User: The target is phosphoribosylglycinamide formyltransferase from Chloroflexota: MAEQLRELARRIALALPETTESSDHNPAHSAFKVRDKTFCWFLNNHHGDGRIALVMKGMPGAQGVLVDADPARFFVPPYVGHKGWIGLRLDLPDVDWDQAEMLLTEAWRATAPKRVAALLEAAGPRP

The starting binder is a nanobody, numbered sequentially along its chain: EVQLVESGGGLVQAGGSLRLSCVASGIDVDDYFFAWYRQPPGNERDWVATIMIFSTLYADSVKGRFTVSRDNAKNTLYLQMNSLEPEDTATYYCWDTYNQIWGQGTLVTVSS

Structure prediction before any mutation:
Amino acid sequence: MAEQLRELARRIALALPETTESSDHNPAHSAFKVRDKTFCWFLNNHHGDGRIALVMKGMPGAQGVLVDADPARFFVPPYVGHKGWIGLRLDLPDVDWDQAEMLLTEAWRATAPKRVAALLEAAGPRP
Amino acid sequence: EVQLVESGGGLVQAGGSLRLSCVASGIDVDDYFFAWYRQPPGNERDWVATIMIFSTLYADSVKGRFTVSRDNAKNTLYLQMNSLEPEDTATYYCWDTYNQIWGQGTLVTVSS
């Protein structure tokens, strides 16, 4: 299950321009980076939390809205939560992969240099 | 070498429908994001739609009228255009976001 979820996350992330994957210090995790800056982690049981999740850079205010709207699926991640990053559980039934793709793409756009972000205009209204 | 070739353009009356094709070679359409753009006569290229791995996004001006799809067996993207209006008149291009490759375009003319 975890590797299948990781592969779905890879398909989204690695389709984004100039995006690479690295294994940090944990081979069960993935860091997705654009121009060497991380915009998303795939995390499996990070610090023993029993979750399989994406942790993504959030647009201003998005963390609060998503967590308030669906606290079963969205959470404030440790370490980066104070910076507005968003945790999304993948280990629940009925994961909304359209929503996951949109959030992951927005995280990439917020991290990528303007020239790179311009290659994918349709991640939403122009920034 | 990546190539994108659009086809299916032509003359259509307002209210009509048309389906455009974009045949890709050198790249698998299933693995990357692709977009449709259009360039009205004498104007800049405007974004129309993007097809991603799970989602498809549309410009407000075409939502509910246009649909993007893939045929992985034919390595082809489609743009189904319904309820066409004269303002949809343009040369339509497909775009490979990853390799930054444009197709050559196909002309759609919508008469009133």

Reply: All the structures and binding effects discussed here are computed predictions, not measurements.

User: The first mutant carries D31K and F33W in the binder's CDR1 loop. D31 only grazes target A15, while F33 rests against target A15, L16 and L120. What does the pair do to affinity?

Reply: It raises predicted affinity greatly, and this mutant becomes the baseline. W33 lies against target L16, T105 and L120, and K31 still grazes A15. The larger ring may fill this mostly hydrophobic patch better, though neither swap can be credited alone. The gain comes despite binder D30 losing its salt bridge to target R11.

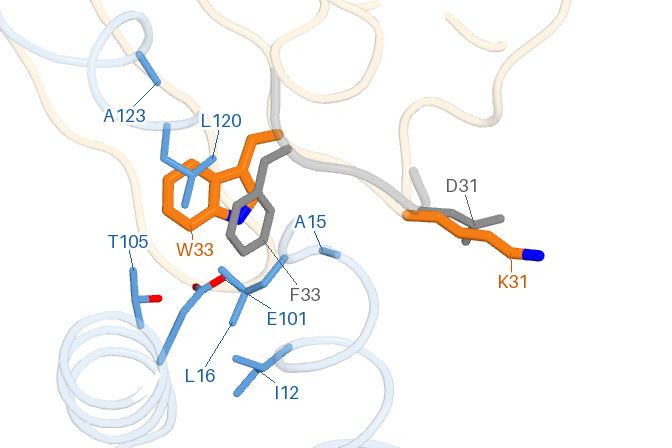
F33W and D31K near target A15, L16, T105 and L120, with old side chains gray, new ones orange and target residues blue. Each close-up shows one of several predicted models, with close polar atoms joined by dashes; the text goes by what most predictions agree on, which may be fewer bonds.

User: Next come W33Y and, in CDR2, F54S and S55N. W33 has the contacts just described, F54 nestles against target L8, I12 and W97, and both F54 and S55 make backbone hydrogen bonds to target E101. In your opinion, does affinity go up or down?

Reply: Far down, by prediction. No reliable bound arrangement emerges, so there are no new contacts to read. Removing F54's ring from its hydrophobic partners is a plausible cause, but the other swaps may contribute.

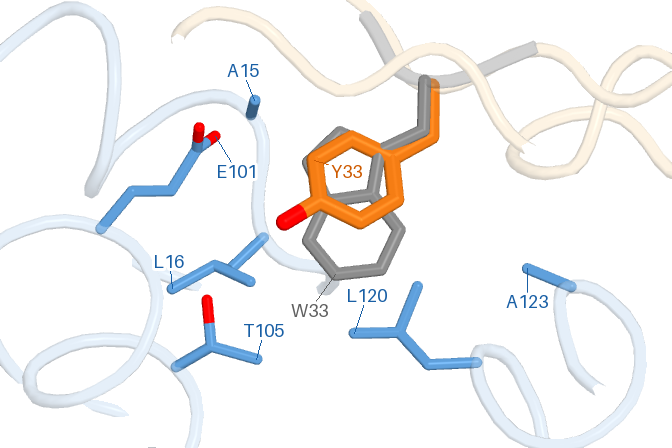
W33Y laid onto the baseline's pose, near target L16, T105 and L120.

User: Binder M52, in CDR2, leans on target E101 and M102. Is the M52R mutant a poorer binder than the baseline?

Reply: No, it is predicted to bind better, and it becomes the baseline. R52 keeps the contact with target E101, whose negative charge probably suits arginine, although no salt bridge appears. That seems to outweigh having the target's positive R109 nearby.

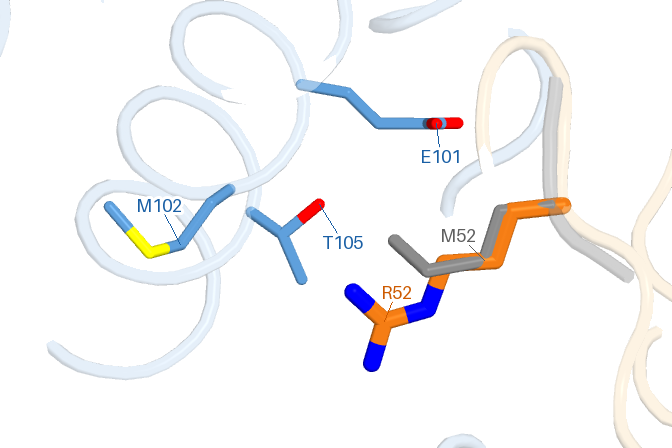
M52R beside target E101, M102 and T105.

User: Explain what D30K, T50S and F54I do to binding. Binder D30 brushes target R11, T50 in CDR2 has no steady partner, and F54 sits against target L8, I12 and W97.

Reply: They impair predicted binding. K30 makes a backbone hydrogen bond to target R11, and S50 stays unengaged. I54 touches target I12, W97, D98 and E101 but misses L8. The shorter, branched side chain may cover this patch less well than a ring, though its effect is not isolated.

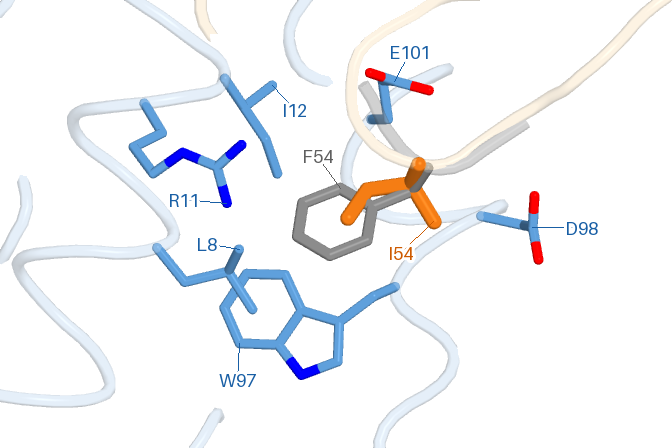
F54I among target L8, I12, W97, D98 and E101.

User: Now take D28P in CDR1, with T97S and Y98H in CDR3. D28 has no lasting contact, T97 touches target L120, and Y98 touches target A15 and P17. Quick sanity check: gain, loss, or wash?

Reply: A predicted gain, and all three swaps join the baseline. P28 and H98 make no steady contact, and S97 only skims the target, but binder W33 and T50 now reach target A123. The loops may settle differently, with proline perhaps stiffening CDR1; contacts at the swapped positions do not explain the gain.

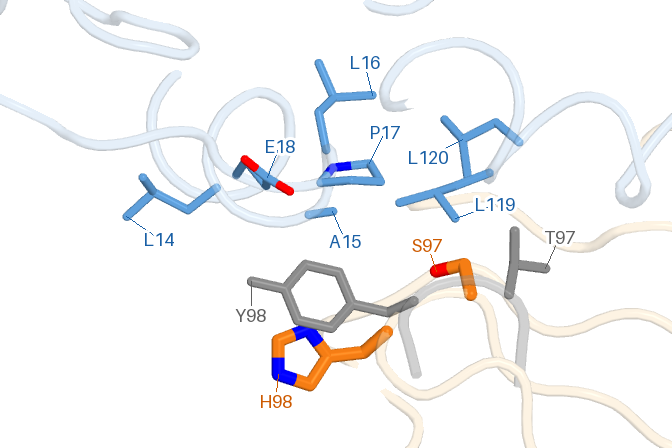
T97S and Y98H near target A15, P17 and L120.

User: Binder R52 lies against target E101, and Q100 in CDR3 against target L119. What do R52G and Q100M do to affinity?

Reply: They lower predicted affinity sharply, leaving the binder without a dependable placement. Glycine removes the side chain facing target E101 and may loosen CDR2, but Q100M could share the blame.

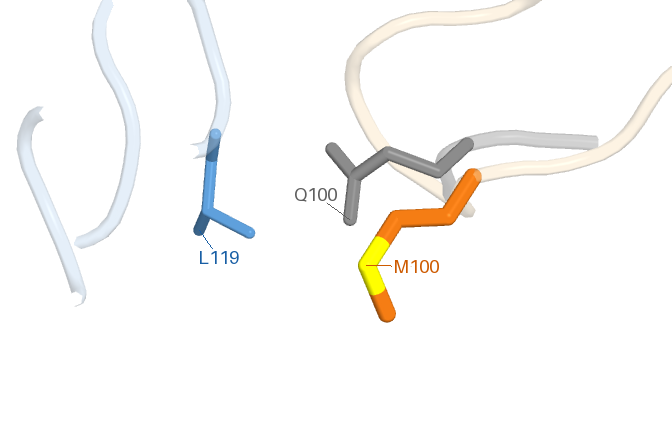
Q100M superimposed on the baseline's pose, beside target L119.

User: Binder S55 touches target D98 and hydrogen-bonds to target E101 through both backbone and side chain. Binder S97 skims target A15, P17 and L120. Would you say S55E with S97E pushes affinity up or down?

Reply: Down, by a large predicted margin. E55 keeps the backbone bond but puts a negative charge beside target D98 and E101, which probably repel it. E97 meets target L120 and A123, while binder W33, W47 and T50 lose their hold on A123. Either change could be costly.

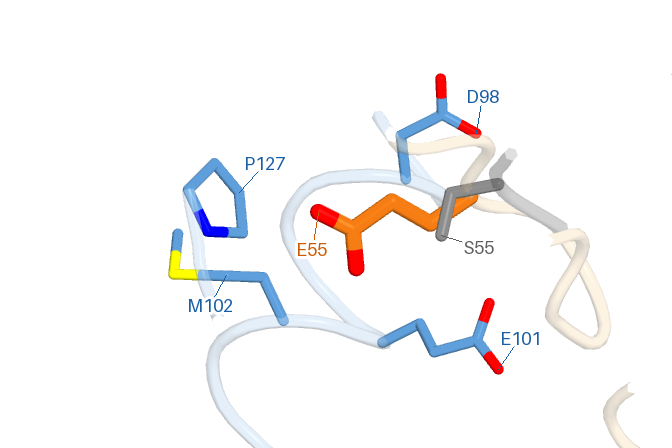
S55E near target D98, E101 and M102.

User: In CDR2, I53 rests on target R11, I12 and A15, and F54 on target L8, I12 and W97. Is a mutant with I53H and F54N a poorer binder than the baseline?

Reply: Yes, far poorer in the prediction, with no convincing complex. Both hydrophobic side chains become polar, which likely suits the greasy surface around target I12 badly.

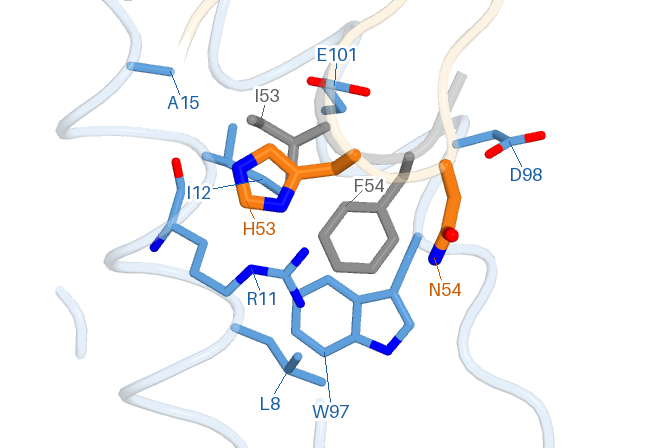
I53H and F54N laid onto the baseline's pose, near target L8, I12, A15 and W97.

User: Explain how Y32F, R52N and I53L affect binding. Y32 in CDR1 lightly touches target L14 and A15, R52 meets target E101, and I53 covers target R11, I12 and A15.

Reply: They severely impair modelled binding, and the binder's position becomes uncertain. Y32F and I53L look conservative, but leucine branches differently from isoleucine, and R52N removes a charge near target E101. The cause remains unresolved.

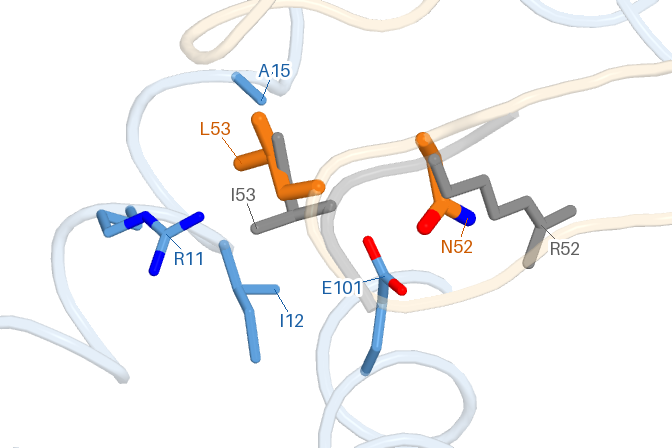
I53L and R52N overlaid on the baseline's pose, with target R11, I12, A15 and E101.

User: Binder T50 now sits against target A123 and hydrogen-bonds to its backbone, while S97 grazes target A15, P17 and L120. A quick check on T50K with S97A: gain, loss, or wash?

Reply: A predicted loss. K50 forms a salt bridge with target E121, and A97 brushes target L119. However, target A123 loses its contacts with binder positions 33, 37, 47 and 50. The long lysine may displace this target loop at a cost the salt bridge cannot repay.

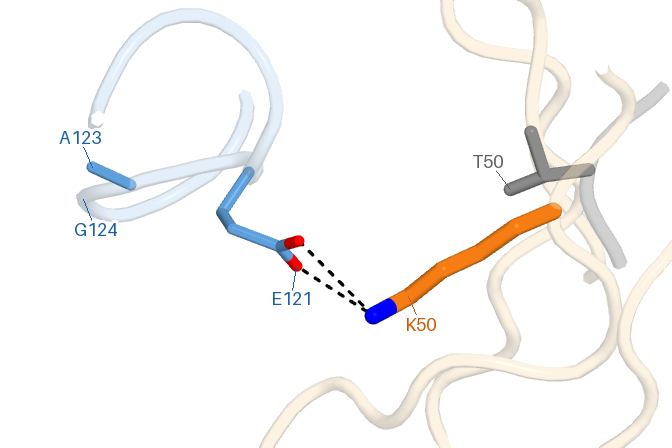
T50K beside target E121, A123 and G124.

User: Binder L57, in CDR2, has no steady contact in the baseline. What does L57E do to affinity?

Reply: Nothing meaningful; predicted affinity holds steady, and the baseline keeps leucine. E57 touches target P125, while binder Y37 loses its hydrogen bond to target A123. The position probably lies at a tolerant edge of the interface.

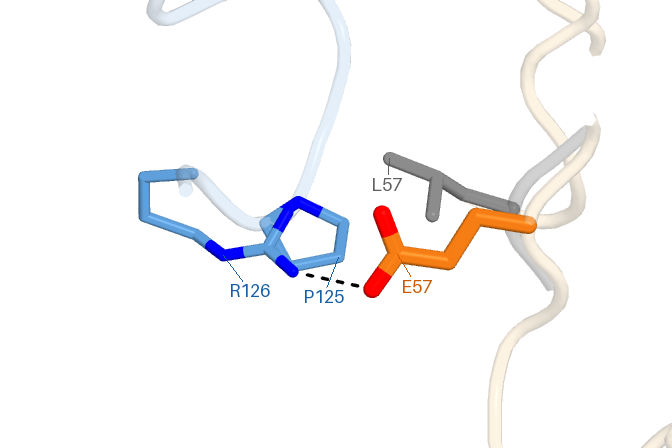
L57E next to target P125 and R126.

User: Binder K31 grazes target A15, and F54 lies against target L8, I12 and W97. Do you expect K31E with F54Y to move affinity up or down?

Reply: Neither direction, it seems from the prediction, so the baseline stands. Y54 keeps the ring's contacts and adds a hydrogen bond to the backbone of target L8, while E31 only brushes target R11 and A15. This suggests that either ring serves at 54 and that charge at 31 matters little, unless the effects cancel.

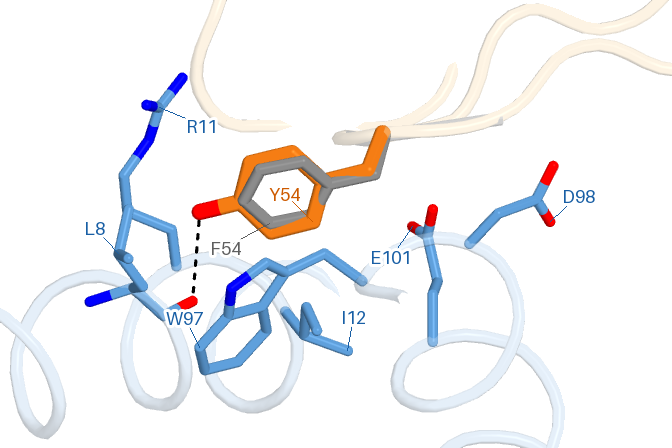
F54Y among target L8, I12, W97 and E101.

User: Binder T50 holds target A123, I53 contacts target R11, I12 and A15, and S55 meets target D98 and E101. Is the mutant with T50M, I53Q and S55Y a poorer binder than the baseline?

Reply: Yes, it is predicted to be much poorer, with no trustworthy binding geometry. Two small hydrogen-bonding residues become bulky and a hydrophobic one becomes polar, so crowding and weaker packing may both contribute.

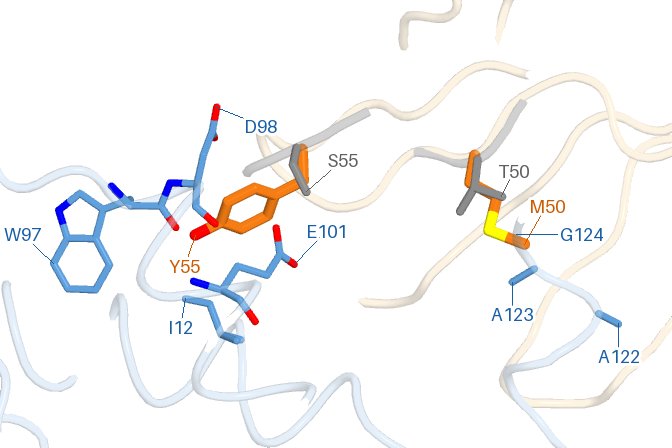
S55Y and T50M laid onto the baseline's pose, near target D98, E101 and A123.

User: Explain what D30N and I53S do to binding. D30 is in slight contact with target R11, and I53 spans target R11, I12 and A15.

Reply: They impair computed binding. N30 has no steady partner. S53 still touches target R11 and I12 and adds a hydrogen bond to R11's backbone, but no longer reaches A15. The new bond probably fails to replace isoleucine's hydrophobic bulk, though D30N may also matter.

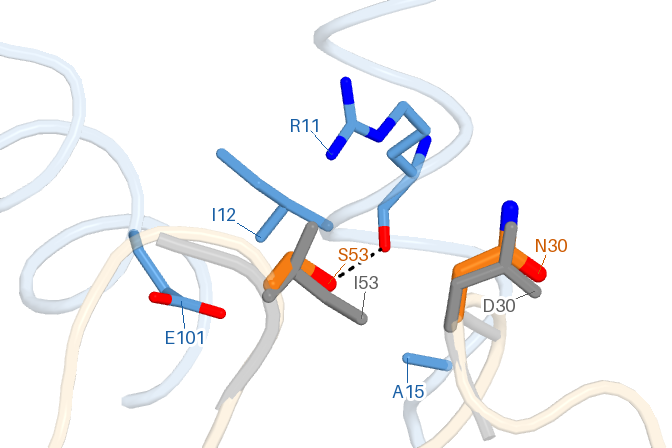
I53S and D30N near target R11, I12 and A15.

User: Binder S55 touches target D98, and its hydroxyl bonds to target E101. Sanity check on S55H alone: gain, loss, or wash?

Reply: A loss, as modelled. H55 keeps the backbone bond to target E101 and touches M102, but gives up the side-chain bond and the D98 contact. Serine's small hydroxyl seems to fit this acidic spot better than a ring does.

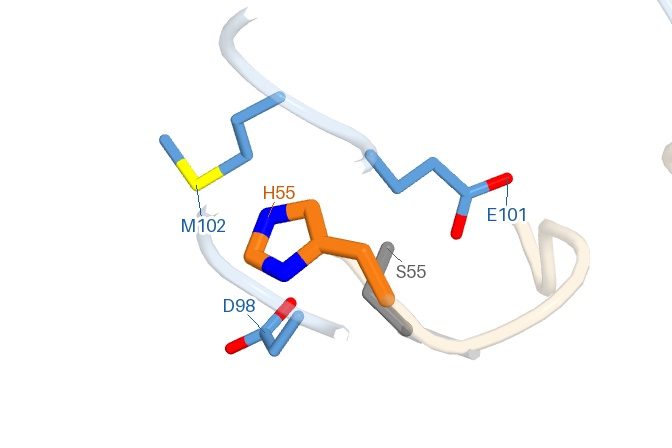
S55H beside target D98, E101 and M102.

User: Binder K31 skims target A15, T50 bonds to the backbone of target A123, and Q100 rests on target L119. What do K31F, T50L and Q100F do to affinity?

Reply: They lower predicted affinity greatly. F31 hardly engages, F100 lies against target P17 and L119, and L50 touches target A123 without the hydrogen bond, although binder W47 gains one there. Losing threonine's hydroxyl may hurt, but the contacts do not explain so large a drop.

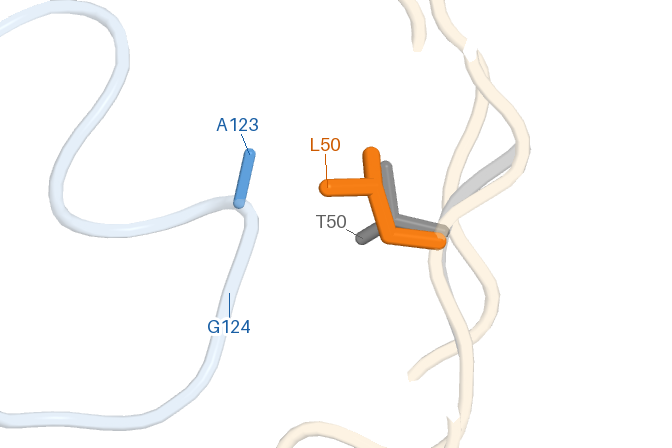
T50L next to target A123 and G124.

User: Binder R52 meets target E101, F54 covers target L8, I12 and W97, and S97 grazes target A15, P17 and L120. What is your view of R52S, F54R and S97A: affinity up or down?

Reply: Steeply down in the prediction, with no well-defined complex. Arginine at 54 would bring charge into a hydrophobic patch, and R52S removes charge from beside an acidic residue. Both are plausible causes, and neither is isolated.

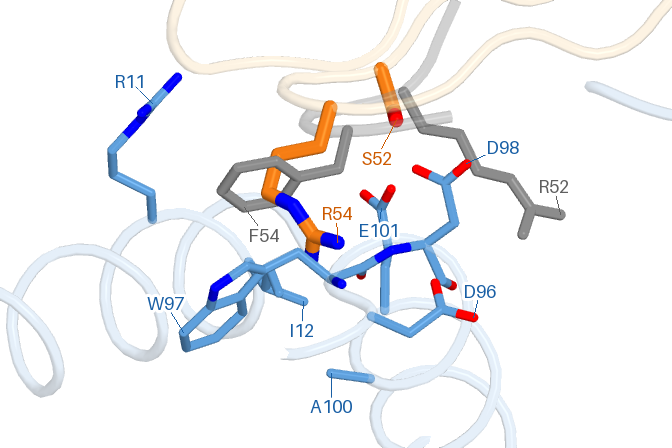
F54R and R52S overlaid on the baseline's pose, near target I12, W97 and E101.

User: Which design comes out best overall?

Reply: The baseline carrying D28P, D31K, F33W, M52R, T97S and Y98H, which is predicted to bind far better than the starting nanobody.

Its sequence is: EVQLVESGGGLVQAGGSLRLSCVASGIPVDKYWFAWYRQPPGNERDWVATIRIFSTLYADSVKGRFTVSRDNAKNTLYLQMNSLEPEDTATYYCWDSHNQIWGQGTLVTVSS

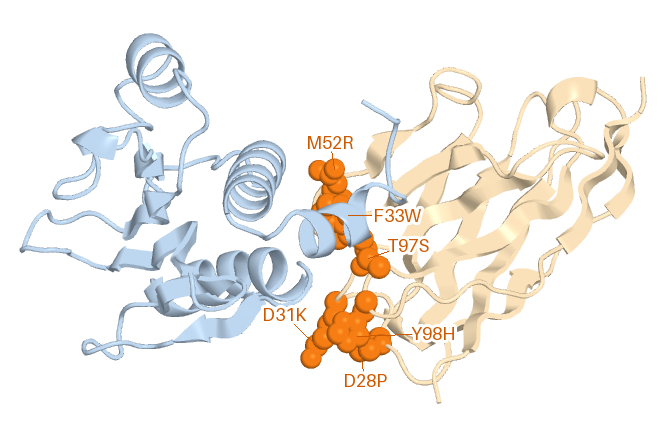
The whole final complex, with the target pale blue, the binder pale orange and side chains that differ from the start as orange spheres.

User: What does this target want from a binder?

Reply: The predictions favor a CDR2 that pairs hydrophobic packing with hydrogen bonds. Isoleucine at 53 and an aromatic ring at 54, phenylalanine or tyrosine, cover the target's helical surface at L8, I12, A15 and W97. Target E101 bonds to the binder's backbone from 53 to 55 and to the small serine at 55, while arginine at 52 is preferred over methionine beside it.

Nearby, the favored design places tryptophan at 33 against target L16, T105 and L120, and threonine at 50 against A123. Binder framework residues Y37 and W47 help hold that target loop, and binder Q100 rests on target L119. Binder positions 57 and probably 31 look more tolerant.

The predictions argue against small polar or charged replacements at 53 and 54, bulky or acidic ones at 55, larger ones at 50 and short ones at 52. Much of that evidence comes from combined swaps, but it suggests that a new hydrogen bond or salt bridge is seldom worth losing this close fit.